Student: A phenylalanine on one of the target's strands meets both the heavy and light chains of this antibody Fv. The target is a DUF1659 domain-containing protein from Lactobacillaceae, possibly just one domain of it.

Target: MQASFKANKLQLNGTSELHPNGYRRNFNNLIEKPEPTAVQSFAEAIASLTGEQIADGVLTTANNLQIA

Starting design: VH: EVQLVESGGALVQPGRSLRLSCAASGFTSIDLQAHWVRQAPGKGLEWVSGIKWPDNSIGYADSVKGRFTISRDNAKNSLYLQVNSLRAEDTALYYCVKEVMYEDDDTYDATISAYWGQGTLVTVSS VL: DIVMTQFPLSLPVTPGEPASISCRSSQSLLLSLLFLLLDWYLQKPGQSPQLLIYLGLMRASGVPDRFSGSGSGTDFTLKISRVEAEDVGVYYCMQLLLPSTFGQGTRLEIK

Predicted structure:
Amino acid sequence: MQASFKANKLQLNGTSELHPNGYRRNFNNLIEKPEPTAVQSFAEAIASLTGEQIADGVLTTANNLQIA
Amino acid sequence: EVQLVESGGALVQPGRSLRLSCAASGFTSIDLQAHWVRQAPGKGLEWVSGIKWPDNSIGYADSVKGRFTISRDNAKNSLYLQVNSLRAEDTALYYCVKEVMYEDDDTYDATISAYWGQGTLVTVSS
Amino acid sequence: DIVMTQFPLSLPVTPGEPASISCRSSQSLLLSLLFLLLDWYLQKPGQSPQLLIYLGLMRASGVPDRFSGSGSGTDFTLKISRVEAEDVGVYYCMQLLLPSTFGQGTRLEIK
Repeated sequence: MQASFKANKLQLNGTSELHPNGYRRNFNNLIEKPEPTAVQSFAEAIASLTGEQIADGVLTTANNLQIA
Repeated sequence: EVQLVESGGALVQPGRSLRLSCAASGFTSIDLQAHWVRQAPGKGLEWVSGIKWPDNSIGYADSVKGRFTISRDNAKNSLYLQVNSLRAEDTALYYCVKEVMYEDDDTYDATISAYWGQGTLVTVSS
Repeated sequence: DIVMTQFPLSLPVTPGEPASISCRSSQSLLLSLLFLLLDWYLQKPGQSPQLLIYLGLMRASGVPDRFSGSGSGTDFTLKISRVEAEDVGVYYCMQLLLPSTFGQGTRLEIK
């Protein structure tokens, strides 16, 4: 049985002036096997470019399974 | 529907000045950054200047610092580049570039896109 | 200004084979309060450049999953797992710290 990369999704959660109680952004189509520092840098860059605060996030990885 | 249109390029003598303009229309997105990027005939891309939207941070390439000034007018959805003391090496097609984020309120999906205009040609020749 | 050095400058590939394009910065792109990564662009013949990967992590809309990026600090790589004829053009990396800079470009051609 072989597994192959299918998709990565990064959900970022935080606050903004328009959403002081919280907001969520889902970034799909991420590259395979992102390094932890790259994910941190991406989140900080997005926060800087939108003027928002980032609290946390979830990285989800999906793989295809080839069964026989 | 989404458009970036540059204008203001011309054939000029060294030492002269031009004002390049970039009119944006049809955007319903969040602005992230904007840039001027130039490409001399047959050469690679050269970043010239840029603005980050939330804090208005501005940068200039060393080759143009002190001679070029970037500005924006949010009411007119326009980006400008004042190009002074032009030199032969400033000859290029000047592109306006706008980086934006689209988001879907229902799914929270966000995507990032970069839009480029067709360019406006500046030729500096004695 | 941060210098971005690309290699190779010319990359002939056979369709269906993988390709790898490297970009090196003259200083770490992780040293600022804003850790900005690198963008990758493709300029197809006769066209304006198009964004492939934003901030080293996100494929732009419509970019197939055979394109991926990696790297951090000073060394960055764009990989194409299986090159297709439509991939011909000049690839540029662009670092996003102000002032930003492009690499000199890598011309990918089908041989």

Tutor: That is F27. Structures and outcomes here are all predictions, with no measured affinities behind them. Numbering runs sequentially along each chain, and residues not marked heavy or light are the target's. Each mutant is compared with the reference, the best design so far.

Student: Light L37, in CDR-L1, rests on S41. Light L37P would impair recognition. True?

Tutor: Not true; predicted recognition stays steady. Proline makes no lasting contact, so the leucine's seems dispensable.

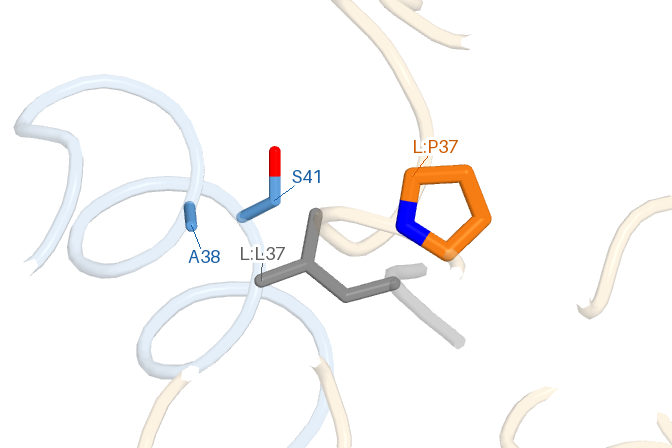
Light L37P near A38 and S41, with the old side chain gray, the new one orange and target residues blue. Throughout, dashed lines are the polar contacts of just the one model drawn; only those that persist from model to model count as bonds in the text.

Student: Nearby, light L34 lies against A45. Does binding survive light L34I intact?

Tutor: Yes, intact in the model. Isoleucine only grazes E44, suggesting that little depends on the A45 contact.

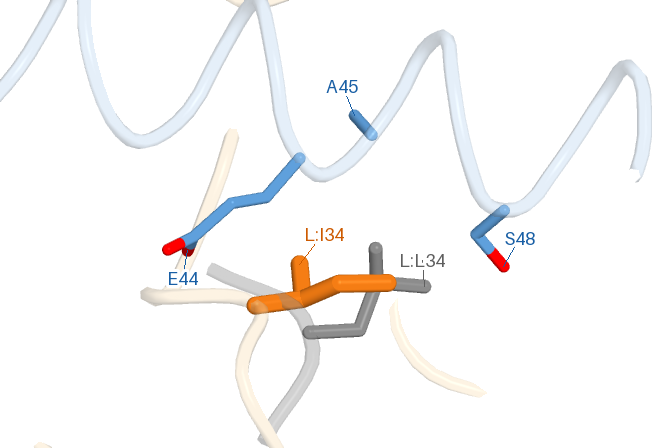
Light L34I near E44, A45 and S48.

Student: Framework light Y54 brushes F42 and L49. Light L57, in CDR-L2, nestles among L30, I31, P34, A38, V39 and F42, bonding backbone to backbone with I31. Does light Y54L with light L57Y bind more tightly?

Tutor: No; predicted binding is weaker. No reliable pose emerges, so contacts cannot explain it or single out either substitution.

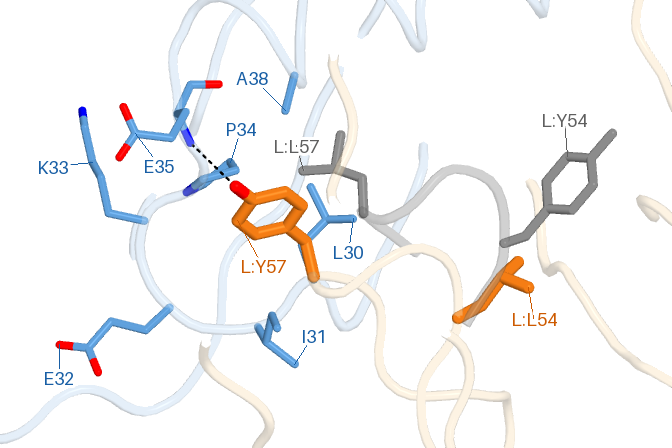
Light L57Y and light Y54L, with L30, I31, P34 and A38.

Student: Light L55, in CDR-L2, covers helix residues F42, A45 and I46. Would light L55F impair recognition?

Tutor: No, it is expected to hold steady. The ring keeps those partners and adds L49, while light L57 loses V39, perhaps an even trade.

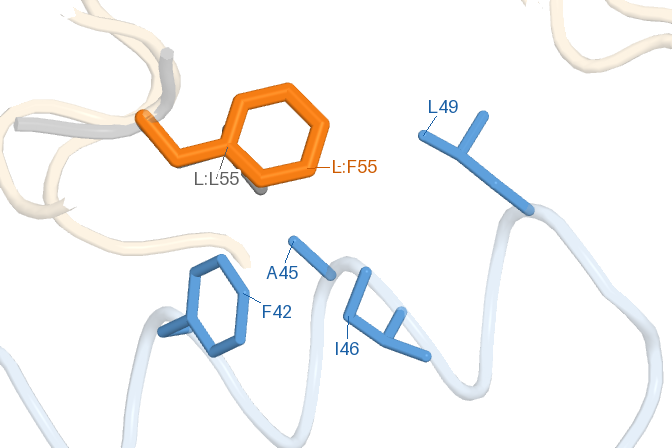
Light L55F with F42, A45, I46 and L49.

Student: Does binding survive light L37F, again replacing the leucine on S41?

Tutor: Yes, intact as computed. The ring rests on A45 instead. This position appears tolerant.

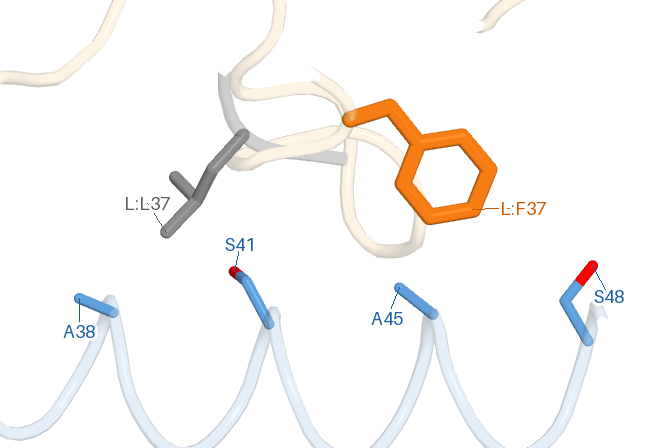
Light L37F near S41 and A45.

Student: Does light L57I alone, in the pocket between L30 and F42, bind more tightly?

Tutor: Yes, it is predicted to, and it becomes the reference. The partners and backbone bond are unchanged. Isoleucine's branching may fit better, but the contacts do not show why.

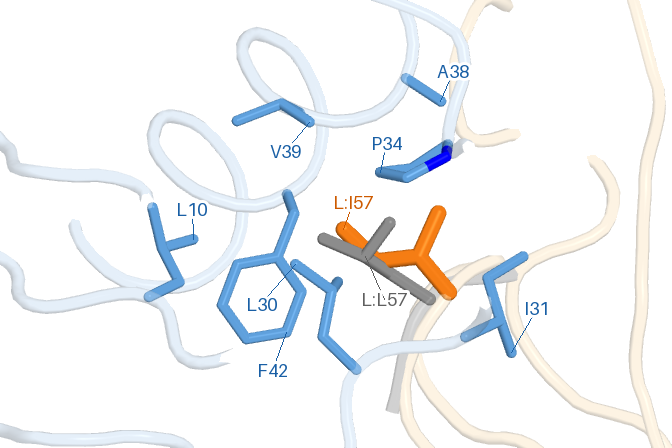
Light L57I among L30, I31, P34, A38, V39 and F42.

Student: Light I57 now fills that pocket, and light Y54 leans on F42. Light Y54F with light I57Y would impair recognition. True?

Tutor: True, according to the prediction. Light F54 only skims F42, I46 and L49, while light Y57 keeps the backbone bond but trades P34 for K33. Tyrosine may be too bulky there, although both mutants carrying it also change light Y54.

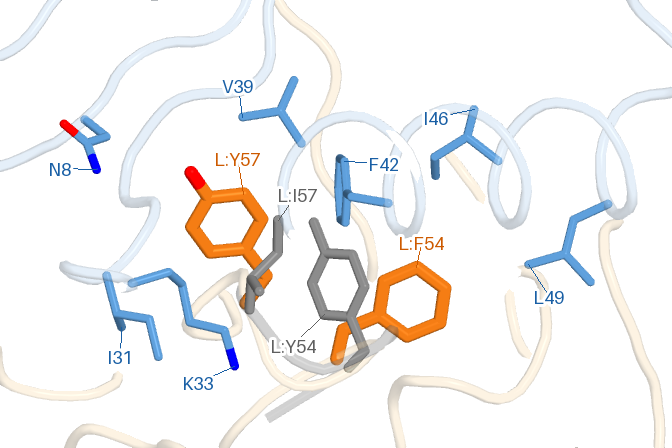
Light I57Y and light Y54F, with I31, K33, V39 and F42.

Student: Heavy I30, in CDR-H1, grazes R25, and light L37 now has no stable partner. Does binding survive heavy I30R with light L37Q?

Tutor: Yes, and it improves in the model, so both carry forward. Heavy R30 forms a salt bridge with E52, lies against T50 and hydrogen-bonds to its backbone, plausibly outweighing repulsion from nearby R25. Light Q37 meets A45, and heavy M101 gains T50 while heavy K52 loses L49. Neither substitution is isolated.

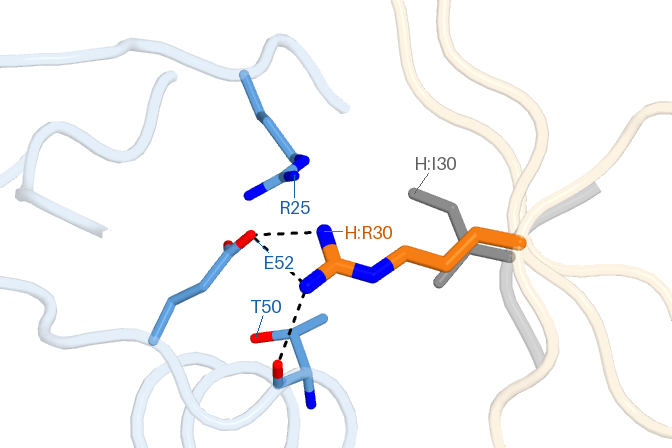
Heavy I30R with R25, T50 and E52.

Student: Heavy P54, in CDR-H2, sits on L49 and T50. Does heavy P54H bind more tightly?

Tutor: No, predicted binding is essentially unchanged, so it is not kept. Histidine adds G51 and a hydrogen bond to the S48 backbone, and heavy K52 also bonds to S48, but heavy M101 loses T50. Exposed hydrogen bonds may gain little because they replace bonds to water.

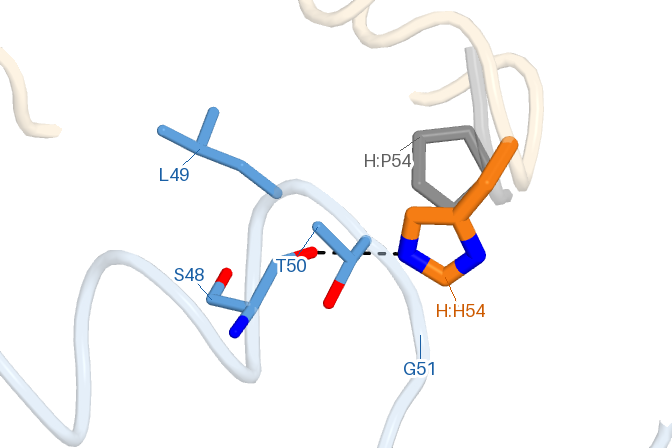
Heavy P54H with S48, L49, T50 and G51.

Student: Light L55 covers F42, A45 and I46, and light S61, also in CDR-L2, brushes N29. Light L55E with light S61A would impair recognition. True?

Tutor: True, and the predicted loss is large. The pose changes, with light E55 making a backbone hydrogen bond to N29 and light A61 lacking a steady partner. A charge on that hydrophobic patch is the likely problem, though it is not tested alone.

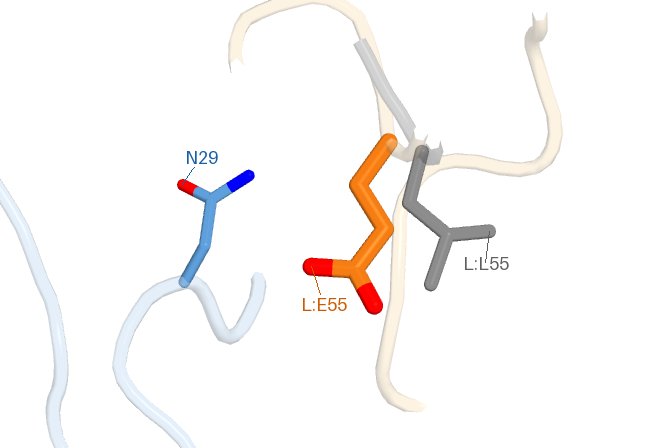
Light L55E near N29, with the old binder laid onto the new pose.

Student: Heavy M101, in CDR-H3, touches R25, F27, I46 and T50, while light L36, in CDR-L1, grazes S41. Does binding survive heavy M101S with light L36Q?

Tutor: No, it weakens in the model. Light Q36 settles on S41, but heavy S101 holds no contact, and heavy R30 loses its bond to T50. Serine is probably too small to cover F27, though either substitution could contribute.

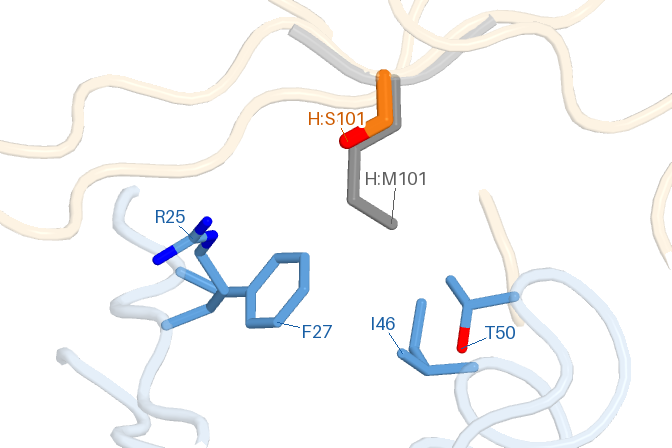
Heavy M101S with R25, F27, I46 and T50.

Student: Heavy K52, in CDR-H2, just reaches S48 and L49. Does heavy K52R bind more tightly?

Tutor: No, computed binding is about the same. Arginine hydrogen-bonds to S48, apparently for little gain.

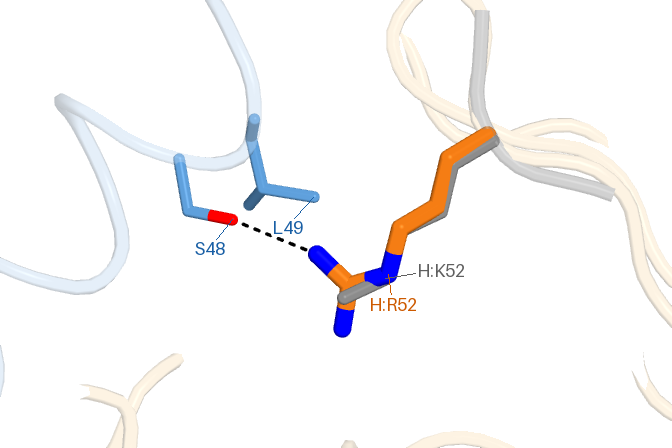
Heavy K52R near S48 and L49.

Student: Back to heavy M101, spanning R25, F27, I46 and T50. Would heavy M101L impair recognition?

Tutor: No, recognition is predicted to improve, making this the reference. Leucine keeps only R25 and F27. Unlike serine it offers hydrophobic bulk, and being less flexible than methionine, it may cost less to hold in place.

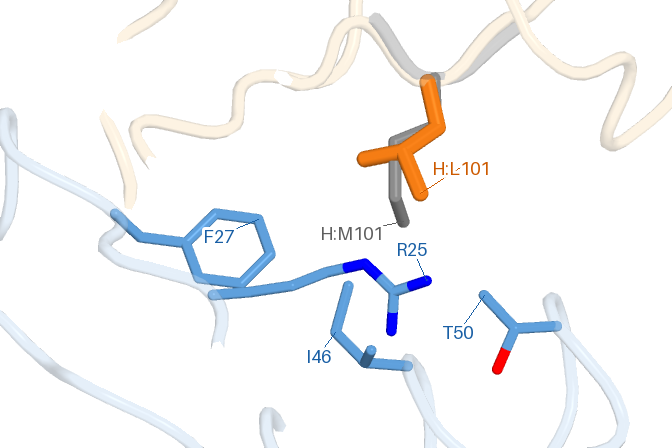
Heavy M101L with R25, F27, I46 and T50.

Student: Heavy I112, in CDR-H3, now skims I46 and L49. Does binding survive heavy I112F?

Tutor: No, it is expected to weaken. The ring only grazes L49, and although light F35 gains S41, light Y54 loses F27. The extra bulk may disturb its neighbors.

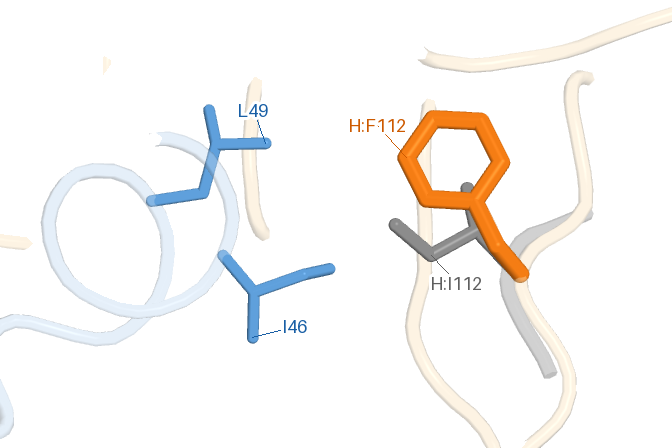
Heavy I112F near I46 and L49.

Student: Heavy W53, in CDR-H2, has no steady target contact. Heavy A110, in CDR-H3, lies on R25 and F27 and pairs backbones with N26. Does heavy W53V with heavy A110F bind more tightly?

Tutor: No; predicted binding is far weaker. Heavy F110 keeps those contacts and adds Y23, and heavy V53 stays off the target, but heavy R30 and heavy P54 both lose T50. The new ring may shift the fit, or the tryptophan may have supported the loops.

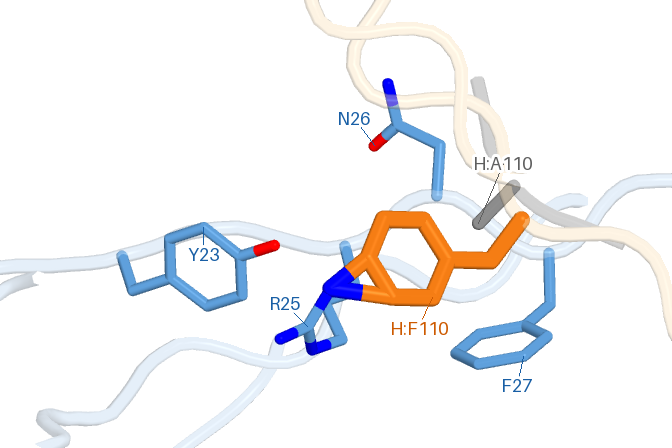
Heavy A110F with Y23, R25, N26 and F27.

Student: Light S61 brushes N29. Light S61T would impair recognition. True?

Tutor: Not true; modelled recognition stays steady. Threonine has no lasting contact, suggesting a peripheral position.

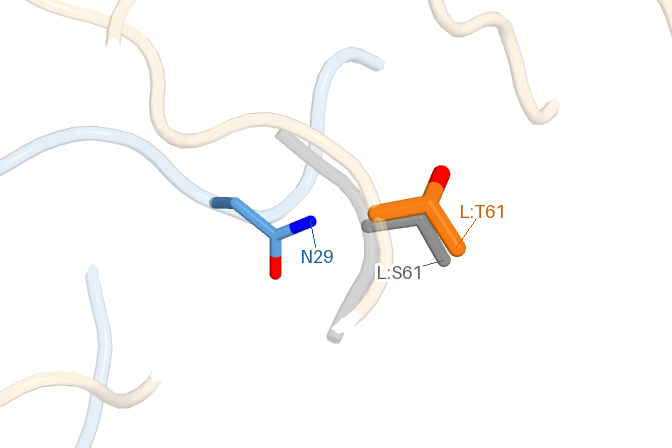
Light S61T near N29.

Student: Heavy P54 touches L49, T50 and G51, and light F35, in CDR-L1, rests on S48. Does binding survive heavy P54H with light F35K?

Tutor: Yes, and it is predicted to improve, so both stay. Heavy H54 bonds to the S48 backbone and lies on T50 and G51, while heavy K52 bonds to S48. Light K35 only grazes S41 and E44, though its charge may complement E44. Histidine alone was neutral on an earlier reference, so the gain may come from lysine or the combination.

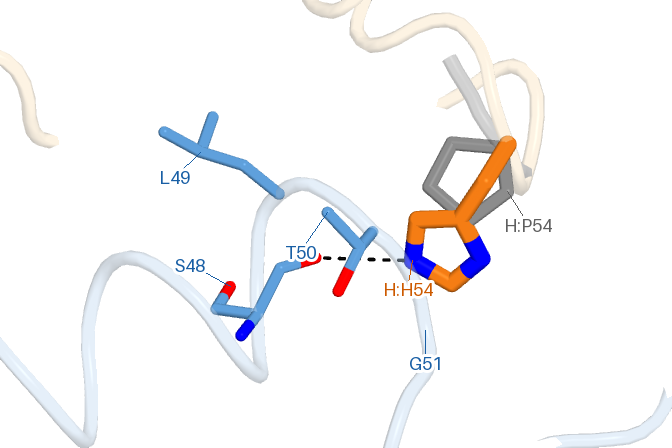
Heavy P54H with S48, L49, T50 and G51.

Student: Which design is best overall?

Tutor: That one, predicted to bind far better than the start, with a confidently modelled interface. It carries heavy I30R, P54H and M101L, and light F35K, L37Q and L57I.

Final design: VH: EVQLVESGGALVQPGRSLRLSCAASGFTSRDLQAHWVRQAPGKGLEWVSGIKWHDNSIGYADSVKGRFTISRDNAKNSLYLQVNSLRAEDTALYYCVKEVLYEDDDTYDATISAYWGQGTLVTVSS VL: DIVMTQFPLSLPVTPGEPASISCRSSQSLLLSLLKLQLDWYLQKPGQSPQLLIYLGIMRASGVPDRFSGSGSGTDFTLKISRVEAEDVGVYYCMQLLLPSTFGQGTRLEIK

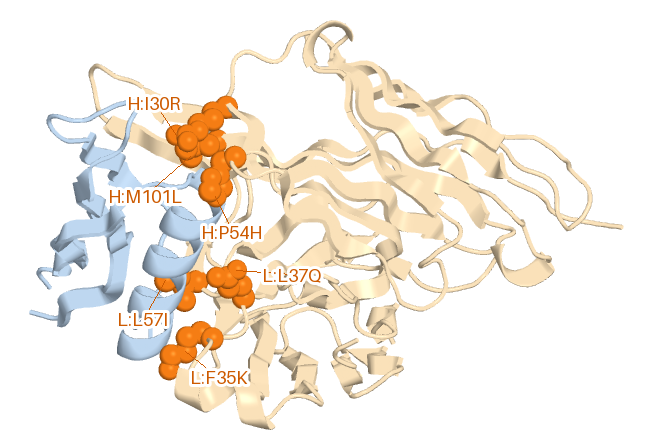
The final complex, target pale blue and binder pale orange, with side chains that differ from the start as orange spheres.

Student: What does this target want from a binder?

Tutor: The predictions favor hydrophobic cover for F27 and F42: leucine at heavy 101, isoleucine at light 57, and leucine or phenylalanine at light 55, alongside light Y54 and light M58. Backbone pairing anchors heavy Y108 and heavy A110 to N26, light I57 to I31, and light R59 to N29. Around this core, the favored design sets heavy E103 against R25 and heavy R30 against E52, with polar side chains near S48. Light 34, 37 and 61 appear tolerant.

The predictions disfavor phenylalanine at heavy 112. On the less certain evidence of paired substitutions, also avoid a charge at light 55, tyrosine at light 57, serine at heavy 101, and replacing light Y54, heavy W53 or the small heavy A110.